# Refining a nanobody against a tail assembly chaperone

The target, a tail assembly chaperone: MGAAEFKLTAPIKRGEDTIEVLELREPTAKDIKVLGFPITGEKRVDAAVVYDYIERLAAIPPSTVDQISASDFIGLMALVLGFFGGAPE

The starting nanobody, numbered sequentially rather than by an antibody scheme: QVQLQESGGGLVQAGGSLRLSCAASGSIESMLLLGWYRQAPGKQRELVAVIYGGGTLYADSVKGRFTISRDNAKNTVYLQMDSLRPEDTAVYYCNALTLDGELEAYWGQGTQVTVSS

Here is the predicted structure of the unmutated complex.
């Protein structure tokens, strides 16, 4: 349900598996309780919270998340932020 | 501070096309990411298309039908939407991600796209 896919430009490894695509499920209230919101204040984005959402929503360990290139991380950030937008005023 | 203003939305029949524009108050050349999100009634906001240093990213539902582009001289980002379907009906929001000391996200007010069957 509602999963989002992200194709990595630089594949990463989890054990012996090569990961080329991350699938991120929609966050739940429990995820928000544990991690908080990736946007704080008016517009500040917390990259550490985004990292934690990637770990949790894609169900990959930190040692795998650490391998994500900076460029791919920016794309993933955009994907994660999409889950938390409300209607603008 | 960055202000984003969308335009180009409207009512269109299925199979039709629209081009959305997003005018930015600052230079878009220096931004980490520029893009479009949408939110249909009763649904979460979702990424539609983004352009950044890693290339372009499209939602699976719009691949092959939508094209994101930008004109740095005009500080404008475009979303060309072809082969529109009723499920594309949503408010479309322009987005910019900037890094100038702080990592920040900016959003436009949105433009309504309605696709009739």
């Amino acid at each position: 349900m509602g999963a989002a896919e992200f194709k990595l430009t630089a594949p990463i490894k989890r054990g012996e598996d090569t990961i080329e695509v991350l699938e991120l499920r929609e966050p739940t209230a429990k995820d928000i309780k544990v991690l908080g919101f990736p946007i704080t204040g008016e517009k500040r984005v917390d990259a550490a919270v985004v990292y934690d959402y990637i770990e949790r929503l894609a169900a990959i360990p930190p040692s795998t998340v650490d391998q994500i290139s900076a460029s791919d991380f920016i794309g993933l950030m955009a994907l994660v932020l999409g889950f938390f937008g409300g209607a603008p005023e | 501070q960055v202000q984003l203003q969308e335009s180009g939305g409207g009512l269109v029949q299925a199979g039709g096309s629209l081009r959305l524009s997003c005018a930015a108050s600052g230079s878009i050349e220096s931004m980490l990411l520029l893009g479009w999100y949408r939110q249909a009634p009763g649904k979460q906001r979702e990424l539609v298309a983004v352009i950044y240093g890693g290339g372009t990213l499209y939602a699976d539902s719009v691949k092959g039908r939508f094209t994101i582009s930008r004109d740095n001289a005009k500080n404008t980002v475009y979303l060309q939407m072809d082969s529109l379907r009723p499920e594309d009906t949503a408010v479309y929001y322009c987005n910019a991600l900037t890094l100038d000391g702080e990592l920040e996200a900016y959003w436009g007010q949105g433009t309504q796209v309605t696709v009739s069957s």

All structures and binding effects here come from computation, not measurement.

## The CDR3 and CDR2 contacts

Q: Does E104W, in the binder's CDR3, favour binding or disfavour it?

A: Neither, the prediction suggests. Glu104 rests against target Lys43, and tryptophan reaches Arg44 on the same strand as well. The added contact may only offset the loss of a negative charge beside two basic residues. The starting sequence remains the working design.

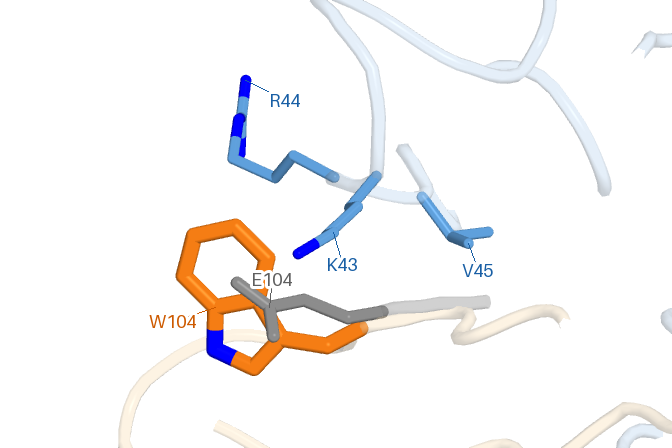
E104W beside target Lys43, Arg44 and Val45, with the old side chain in gray, the new one in orange and target residues in blue. In every panel, a dashed line is a polar contact in that particular model; a bond that most other predictions lack is treated as absent in the text.

Q: Relative to the working design, would Y52T in CDR2 be expected to raise or lower binding?

A: Lower it, most likely. Tyr52 lies against Ile74 and Gly75 on a target helix, where glycine leaves room for a flat ring. The shorter threonine makes no lasting contact, and the backbone of binder Gly54 loses its hydrogen bond to target Ser71.

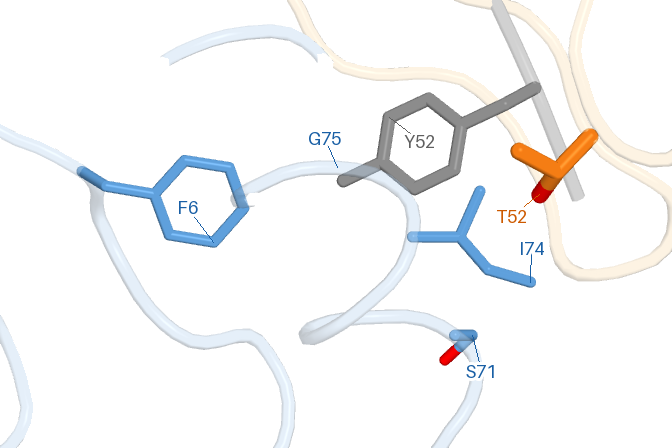
Y52T with target Phe6, Ser71, Ile74 and Gly75.

Q: What is the expected binding outcome of Y106F in CDR3?

A: Probably unchanged binding. Either ring leans on target Lys43, so the hydroxyl appears dispensable. Binder Arg45 loses a hydrogen bond to the backbone of target Gly86, at no evident cost.

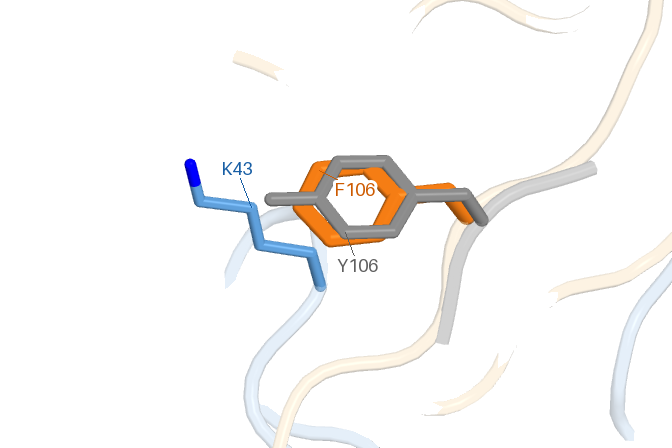
Y106F beside target Lys43.

Q: Does E102Q in CDR3 bring about stronger binding than the working design has?

A: No, predicted binding stays about level. Glutamine keeps Glu102's contact with target Arg44 but, being neutral, gives up the salt bridge. That charge pair seems to contribute little.

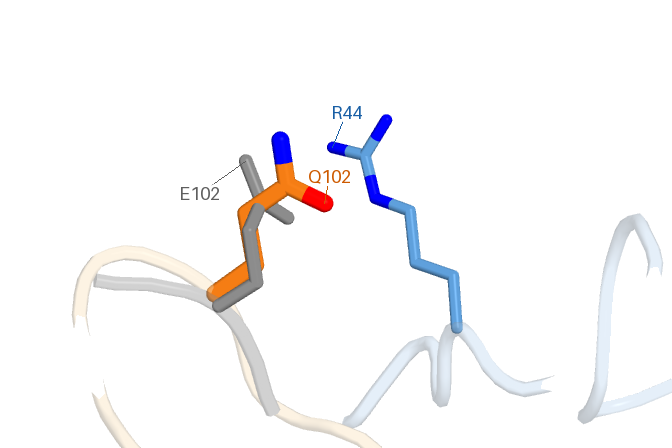
E102Q beside target Arg44.

Q: Would L103Y in CDR3 hurt how this binder sticks to the target?

A: No, it is actually predicted to help. Like leucine, tyrosine forms a backbone-to-backbone hydrogen bond with target Val45 and touches Val45, Ala47 and Met77. The larger ring may cover this nonpolar patch better.

The binder's framework contacts also rearrange. Tyr37 gains target Gly85 and Gly86 but loses its hydrogen bond to Ala78, binder Leu47 meets target Gly82, and binder Arg45 loses contacts with the target's glycine loop. L103Y joins the working design.

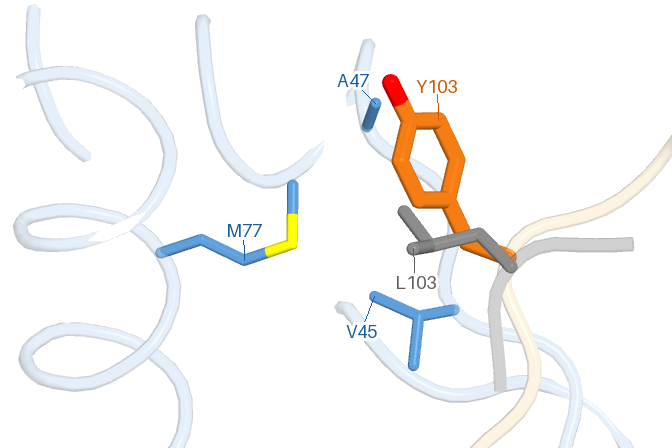
L103Y with target Val45, Ala47 and Met77.

Q: Is the E104L variant worth synthesizing if my goal is tighter binding?

A: Yes, it is predicted to bind more tightly. In the working design, Glu104 now forms a salt bridge with target Lys43. Leucine gives this up and lies against both Lys43 and Arg44, whose long hydrocarbon stems can suit a nonpolar partner.

Tryptophan reaches the same pair without benefit, so leucine's shape or the neighbouring Tyr103 may matter; the contacts do not settle it. E104L is carried forward.

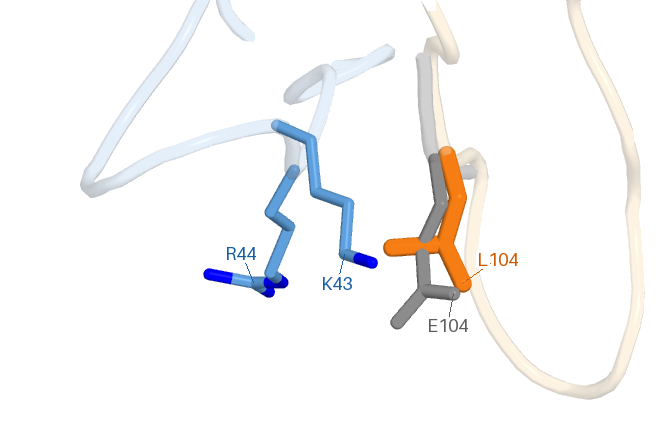
E104L beside target Lys43 and Arg44.

## CDR1 and the end of CDR3

Q: Does L33F in CDR1 favour binding or disfavour it?

A: It disfavours it, as modelled. Leu33 touches Ile74 and Ala78 on the target helix, and phenylalanine adds Met77 and Leu81. Meanwhile, binder Tyr37 trades target Gly85 and Gly86 for Ala78 and Gly82, and binder Leu47 leaves Gly82. The bulkier ring may change how the nanobody seats, so touching more residues need not mean fitting better.

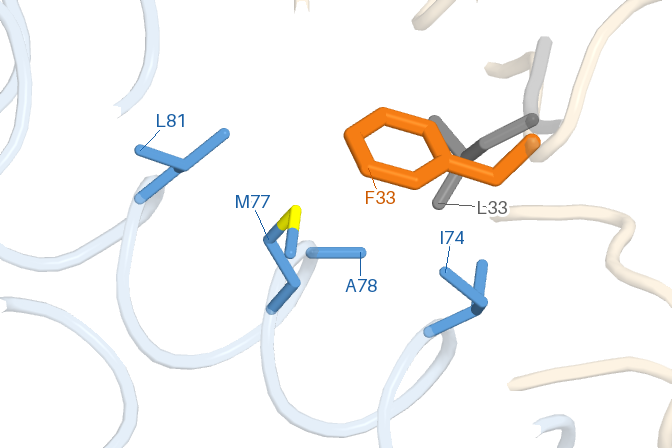
L33F with target Ile74, Met77, Ala78 and Leu81.

Q: Would L32G, also in CDR1, be expected to raise or lower binding relative to the working design?

A: Lower it, most likely by a lot. Leu32 rests on target Ile74, while the glycine variant cannot be placed reliably on the target at all. Losing a nonpolar contact and loosening the loop could both contribute, but there is no dependable structure to check.

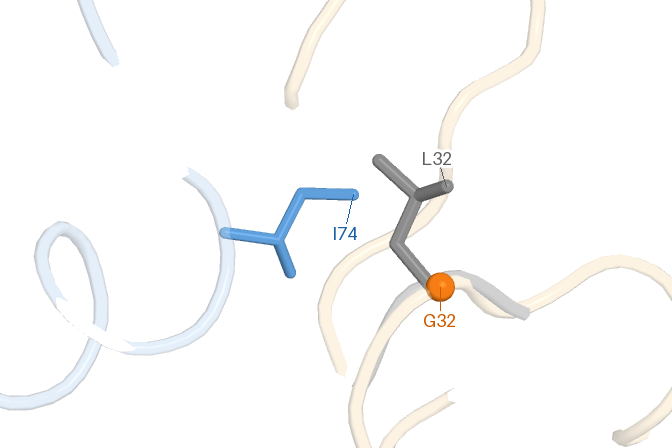
The L32G site with target Ile74.

Q: What outcome should we expect from Y106W, back in CDR3?

A: Probably diminished binding. Tryptophan touches target Lys43 just as tyrosine does, so the local contact does not explain the loss. Binder Tyr37 and Leu47 change contacts as they do with L33F, perhaps because extra bulk alters the seating.

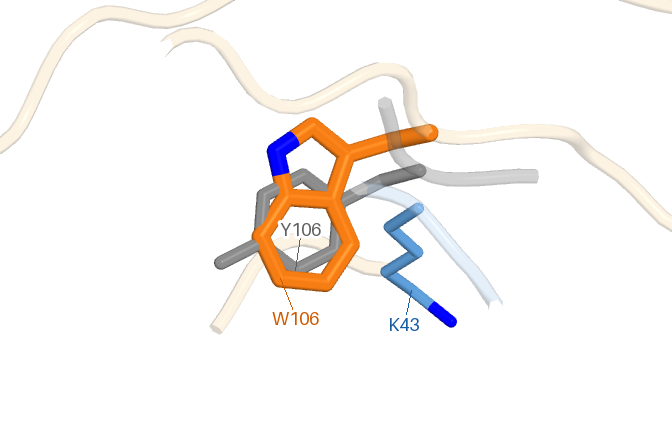
Y106W beside target Lys43.

## CDR2 and CDR1 along the target helix

Q: Does L57Q in CDR2 bring about stronger binding?

A: No, predicted binding weakens. Leu57 sits against target Phe6 and Gly75. Glutamine keeps Phe6 and adds a hydrogen bond to the backbone of target Lys7, but loses Gly75, and the same framework rearrangement appears. The new bond apparently does not repay placing a polar group on a nonpolar surface.

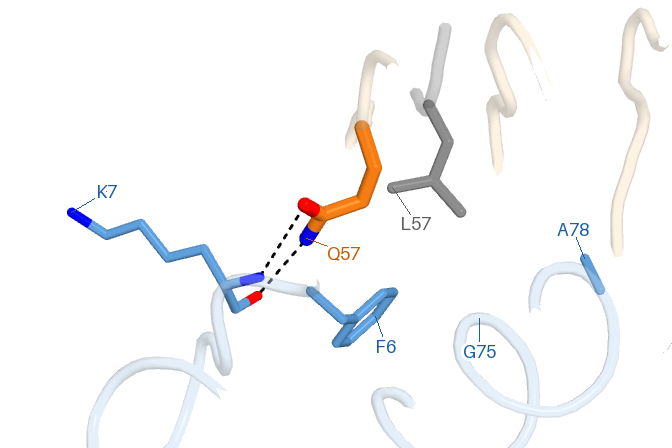
L57Q with target Phe6, Lys7, Gly75 and Ala78.

Q: Would L57D hurt the binder's hold on the target?

A: Yes, it is predicted to hurt badly. Aspartate loses target Gly75 and only grazes Phe6 and Lys7. A short, charged side chain is costly to take out of water and probably cannot replace leucine's nonpolar contact, even with a lysine nearby.

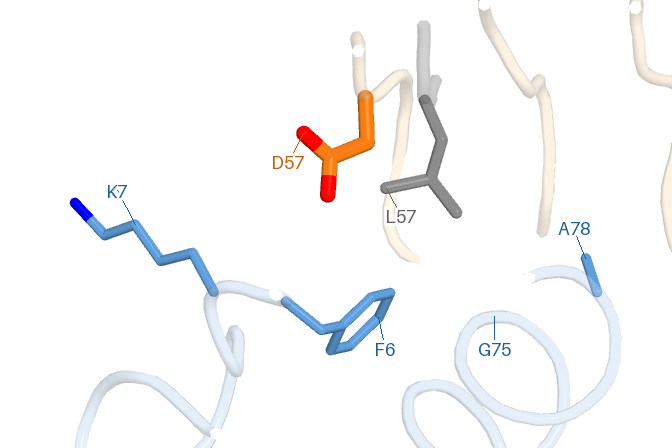
L57D with target Phe6, Lys7, Gly75 and Ala78.

Q: If I want tighter binding, is the CDR1 variant L33N worth making?

A: No, it is expected to bind worse. Asparagine still touches target Ile74 and hydrogen-bonds to its backbone, but loses leucine's contact with Ala78. Together with L33F, this suggests that the site prefers a medium-sized nonpolar side chain.

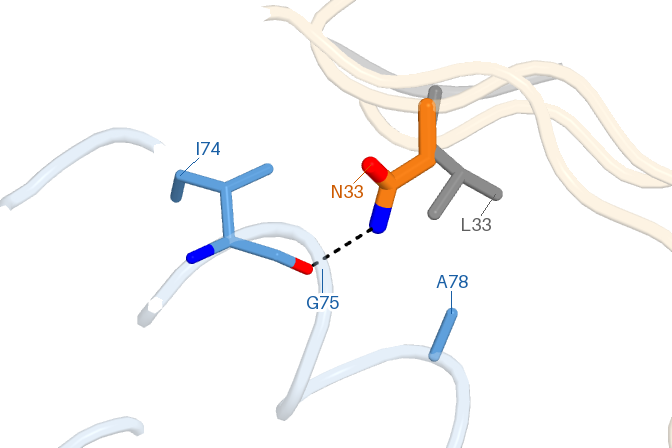
L33N with target Ile74, Gly75 and Ala78.

## Along CDR3

Q: Does A105M favour binding or disfavour it?

A: It favours it, according to the prediction. Ala105 offers only a backbone hydrogen bond to the backbone of target Lys43. Methionine keeps that bond and extends to target Ile39, Val45, Leu81 and Gly86, apparently filling a hydrophobic hollow beyond alanine's reach.

Elsewhere, binder Leu57 gains target Leu79, and binder Glu102 loses its salt bridge to target Arg44. A105M joins L103Y and E104L in the working design.

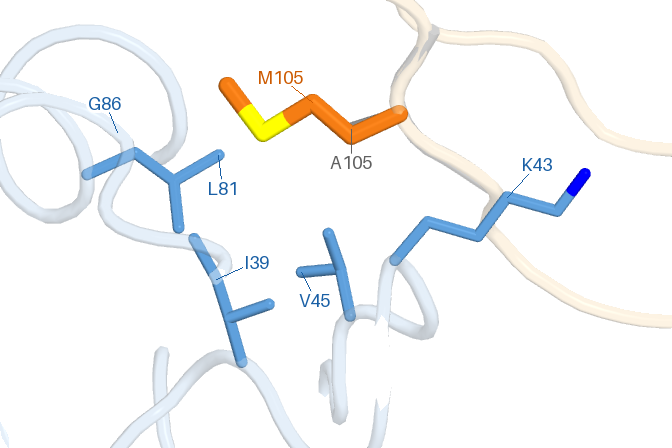
A105M with target Ile39, Lys43, Val45, Leu81 and Gly86.

Q: Against this working design, would L99A be expected to raise or lower binding?

A: Neither; it would likely leave binding unchanged. Neither side chain stays in touch with the target. Binder Glu102 regains its salt bridge and binder Tyr103 loses target Met77, with no clear net effect, so Leu99 stays.

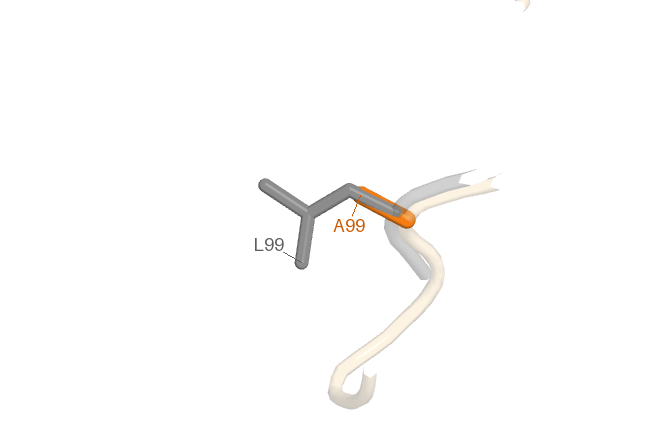
L99A, with no target residue near enough to draw.

Q: What is the expected binding outcome of L104P?

A: Probably much diminished binding. Proline merely brushes target Lys43 and Arg44, where leucine lies against both. Binder Tyr103 also loses target Ala47 and Met77, and binder Tyr106 loses target Lys43. Position 104 lies between two residues that pair with the target's backbone, and proline's rigid ring likely distorts this stretch.

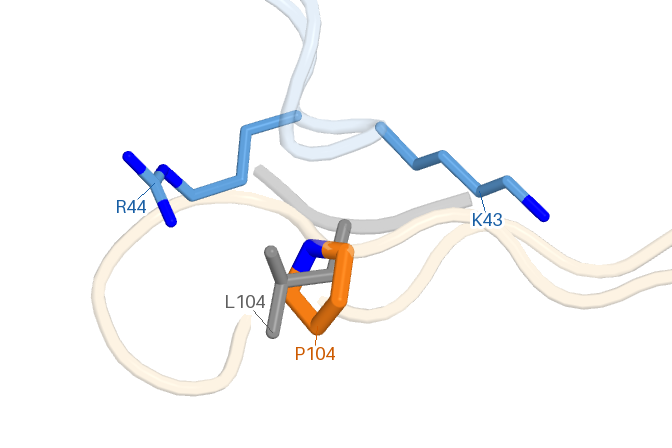
L104P beside target Lys43 and Arg44.

## CDR2 and the end of CDR3

Q: Does L57P in CDR2 give stronger binding than the working design?

A: No, computed binding weakens sharply. Leu57 now touches target Phe6, Gly75 and Leu79, whereas proline holds on to none of them and may also strain the backbone. As with glutamine and aspartate, losing leucine's nonpolar reach seems costly.

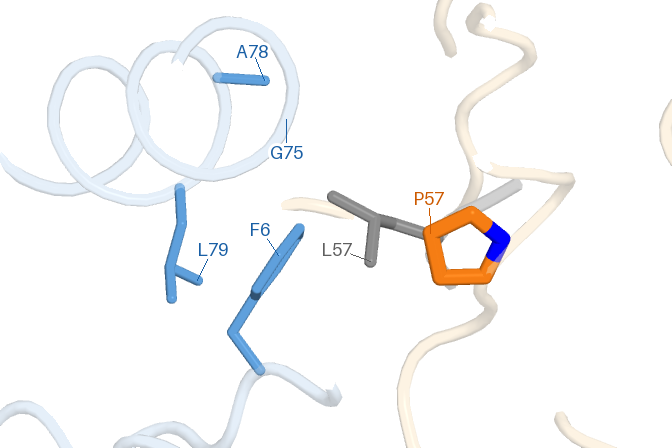
L57P with target Phe6, Gly75, Ala78 and Leu79.

Q: Would M105E in CDR3 hurt how the binder sticks?

A: Yes, it is predicted to hurt. Glutamate keeps the backbone bond to target Lys43 and adds a hydrogen bond to the backbone of Ala87, but loses Ile39, Val45, Leu81 and Gly86. This supports the idea that methionine helps through hydrophobic packing.

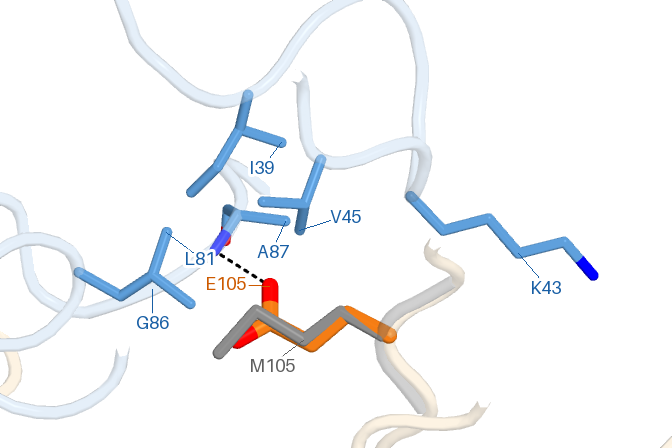
M105E with target Ile39, Lys43, Val45, Leu81, Gly86 and Ala87.

Q: Is the Y106Q variant worth synthesizing for tighter binding?

A: Probably not; predicted binding looks unchanged. Glutamine only skims target Lys43, where tyrosine rests against it. Binder Leu33, Leu57 and Leu97 also lose target Ile74, Gly75 and Val45, respectively. The contacts do not explain why this is tolerated, but a ring at 106 appears optional.

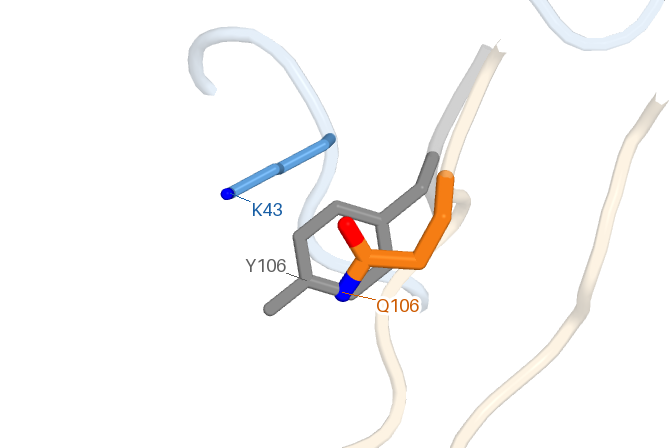
Y106Q beside target Lys43.

Q: Does Y106P favour binding or disfavour it?

A: It is predicted to disfavour it. Proline loses target Lys43, and the nanobody shifts on the target. The backbones of binder Asp100 and Gly101 gain hydrogen bonds to target Arg44 and Val45, while binder Tyr37 and Arg45 let go of target Gly85. Since glutamine is tolerated, backbone restriction is a likelier cause than the missing aromatic ring.

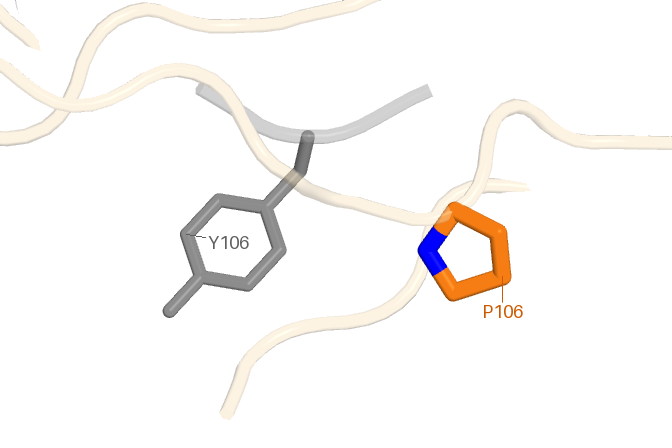
Y106P, with the old binder laid onto the new pose and no target residue near enough to draw.

## The whole interface

The best design carries the mutations L103Y, E104L and A105M, and is predicted to bind far better than the starting nanobody.

Its sequence: QVQLQESGGGLVQAGGSLRLSCAASGSIESMLLLGWYRQAPGKQRELVAVIYGGGTLYADSVKGRFTISRDNAKNTVYLQMDSLRPEDTAVYYCNALTLDGEYLMYWGQGTQVTVSS

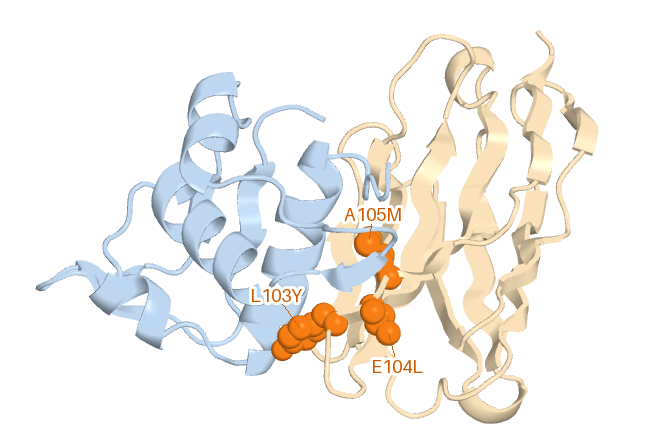
The final complex, with the target in pale blue, the binder in pale orange and the side chains that differ from the start as orange spheres.

The predictions favour a CDR3 that pairs its backbone with target Lys43 and Val45 and adds well-fitted, largely nonpolar side chains. That means tyrosine at binder position 103 over target Val45, Ala47 and Met77, leucine at 104 along target Lys43 and Arg44, and methionine at 105 reaching target Ile39, Val45 and Leu81.

Against the target helix and nearby Phe6, they favour keeping the binder's leucines at 32, 33 and 57 and its aromatic Tyr52. Binder positions 99, 102 and 106 tolerate some change, though none of the mutations there improves predicted binding.

They argue against proline at binder positions 57, 104 and 106, extra bulk at 33 and 106, and cutting back the side chains at 32 and 52. They also disfavour polar or charged replacements at 33, 57 and 105, where a new hydrogen bond does not appear to make up for lost nonpolar contact.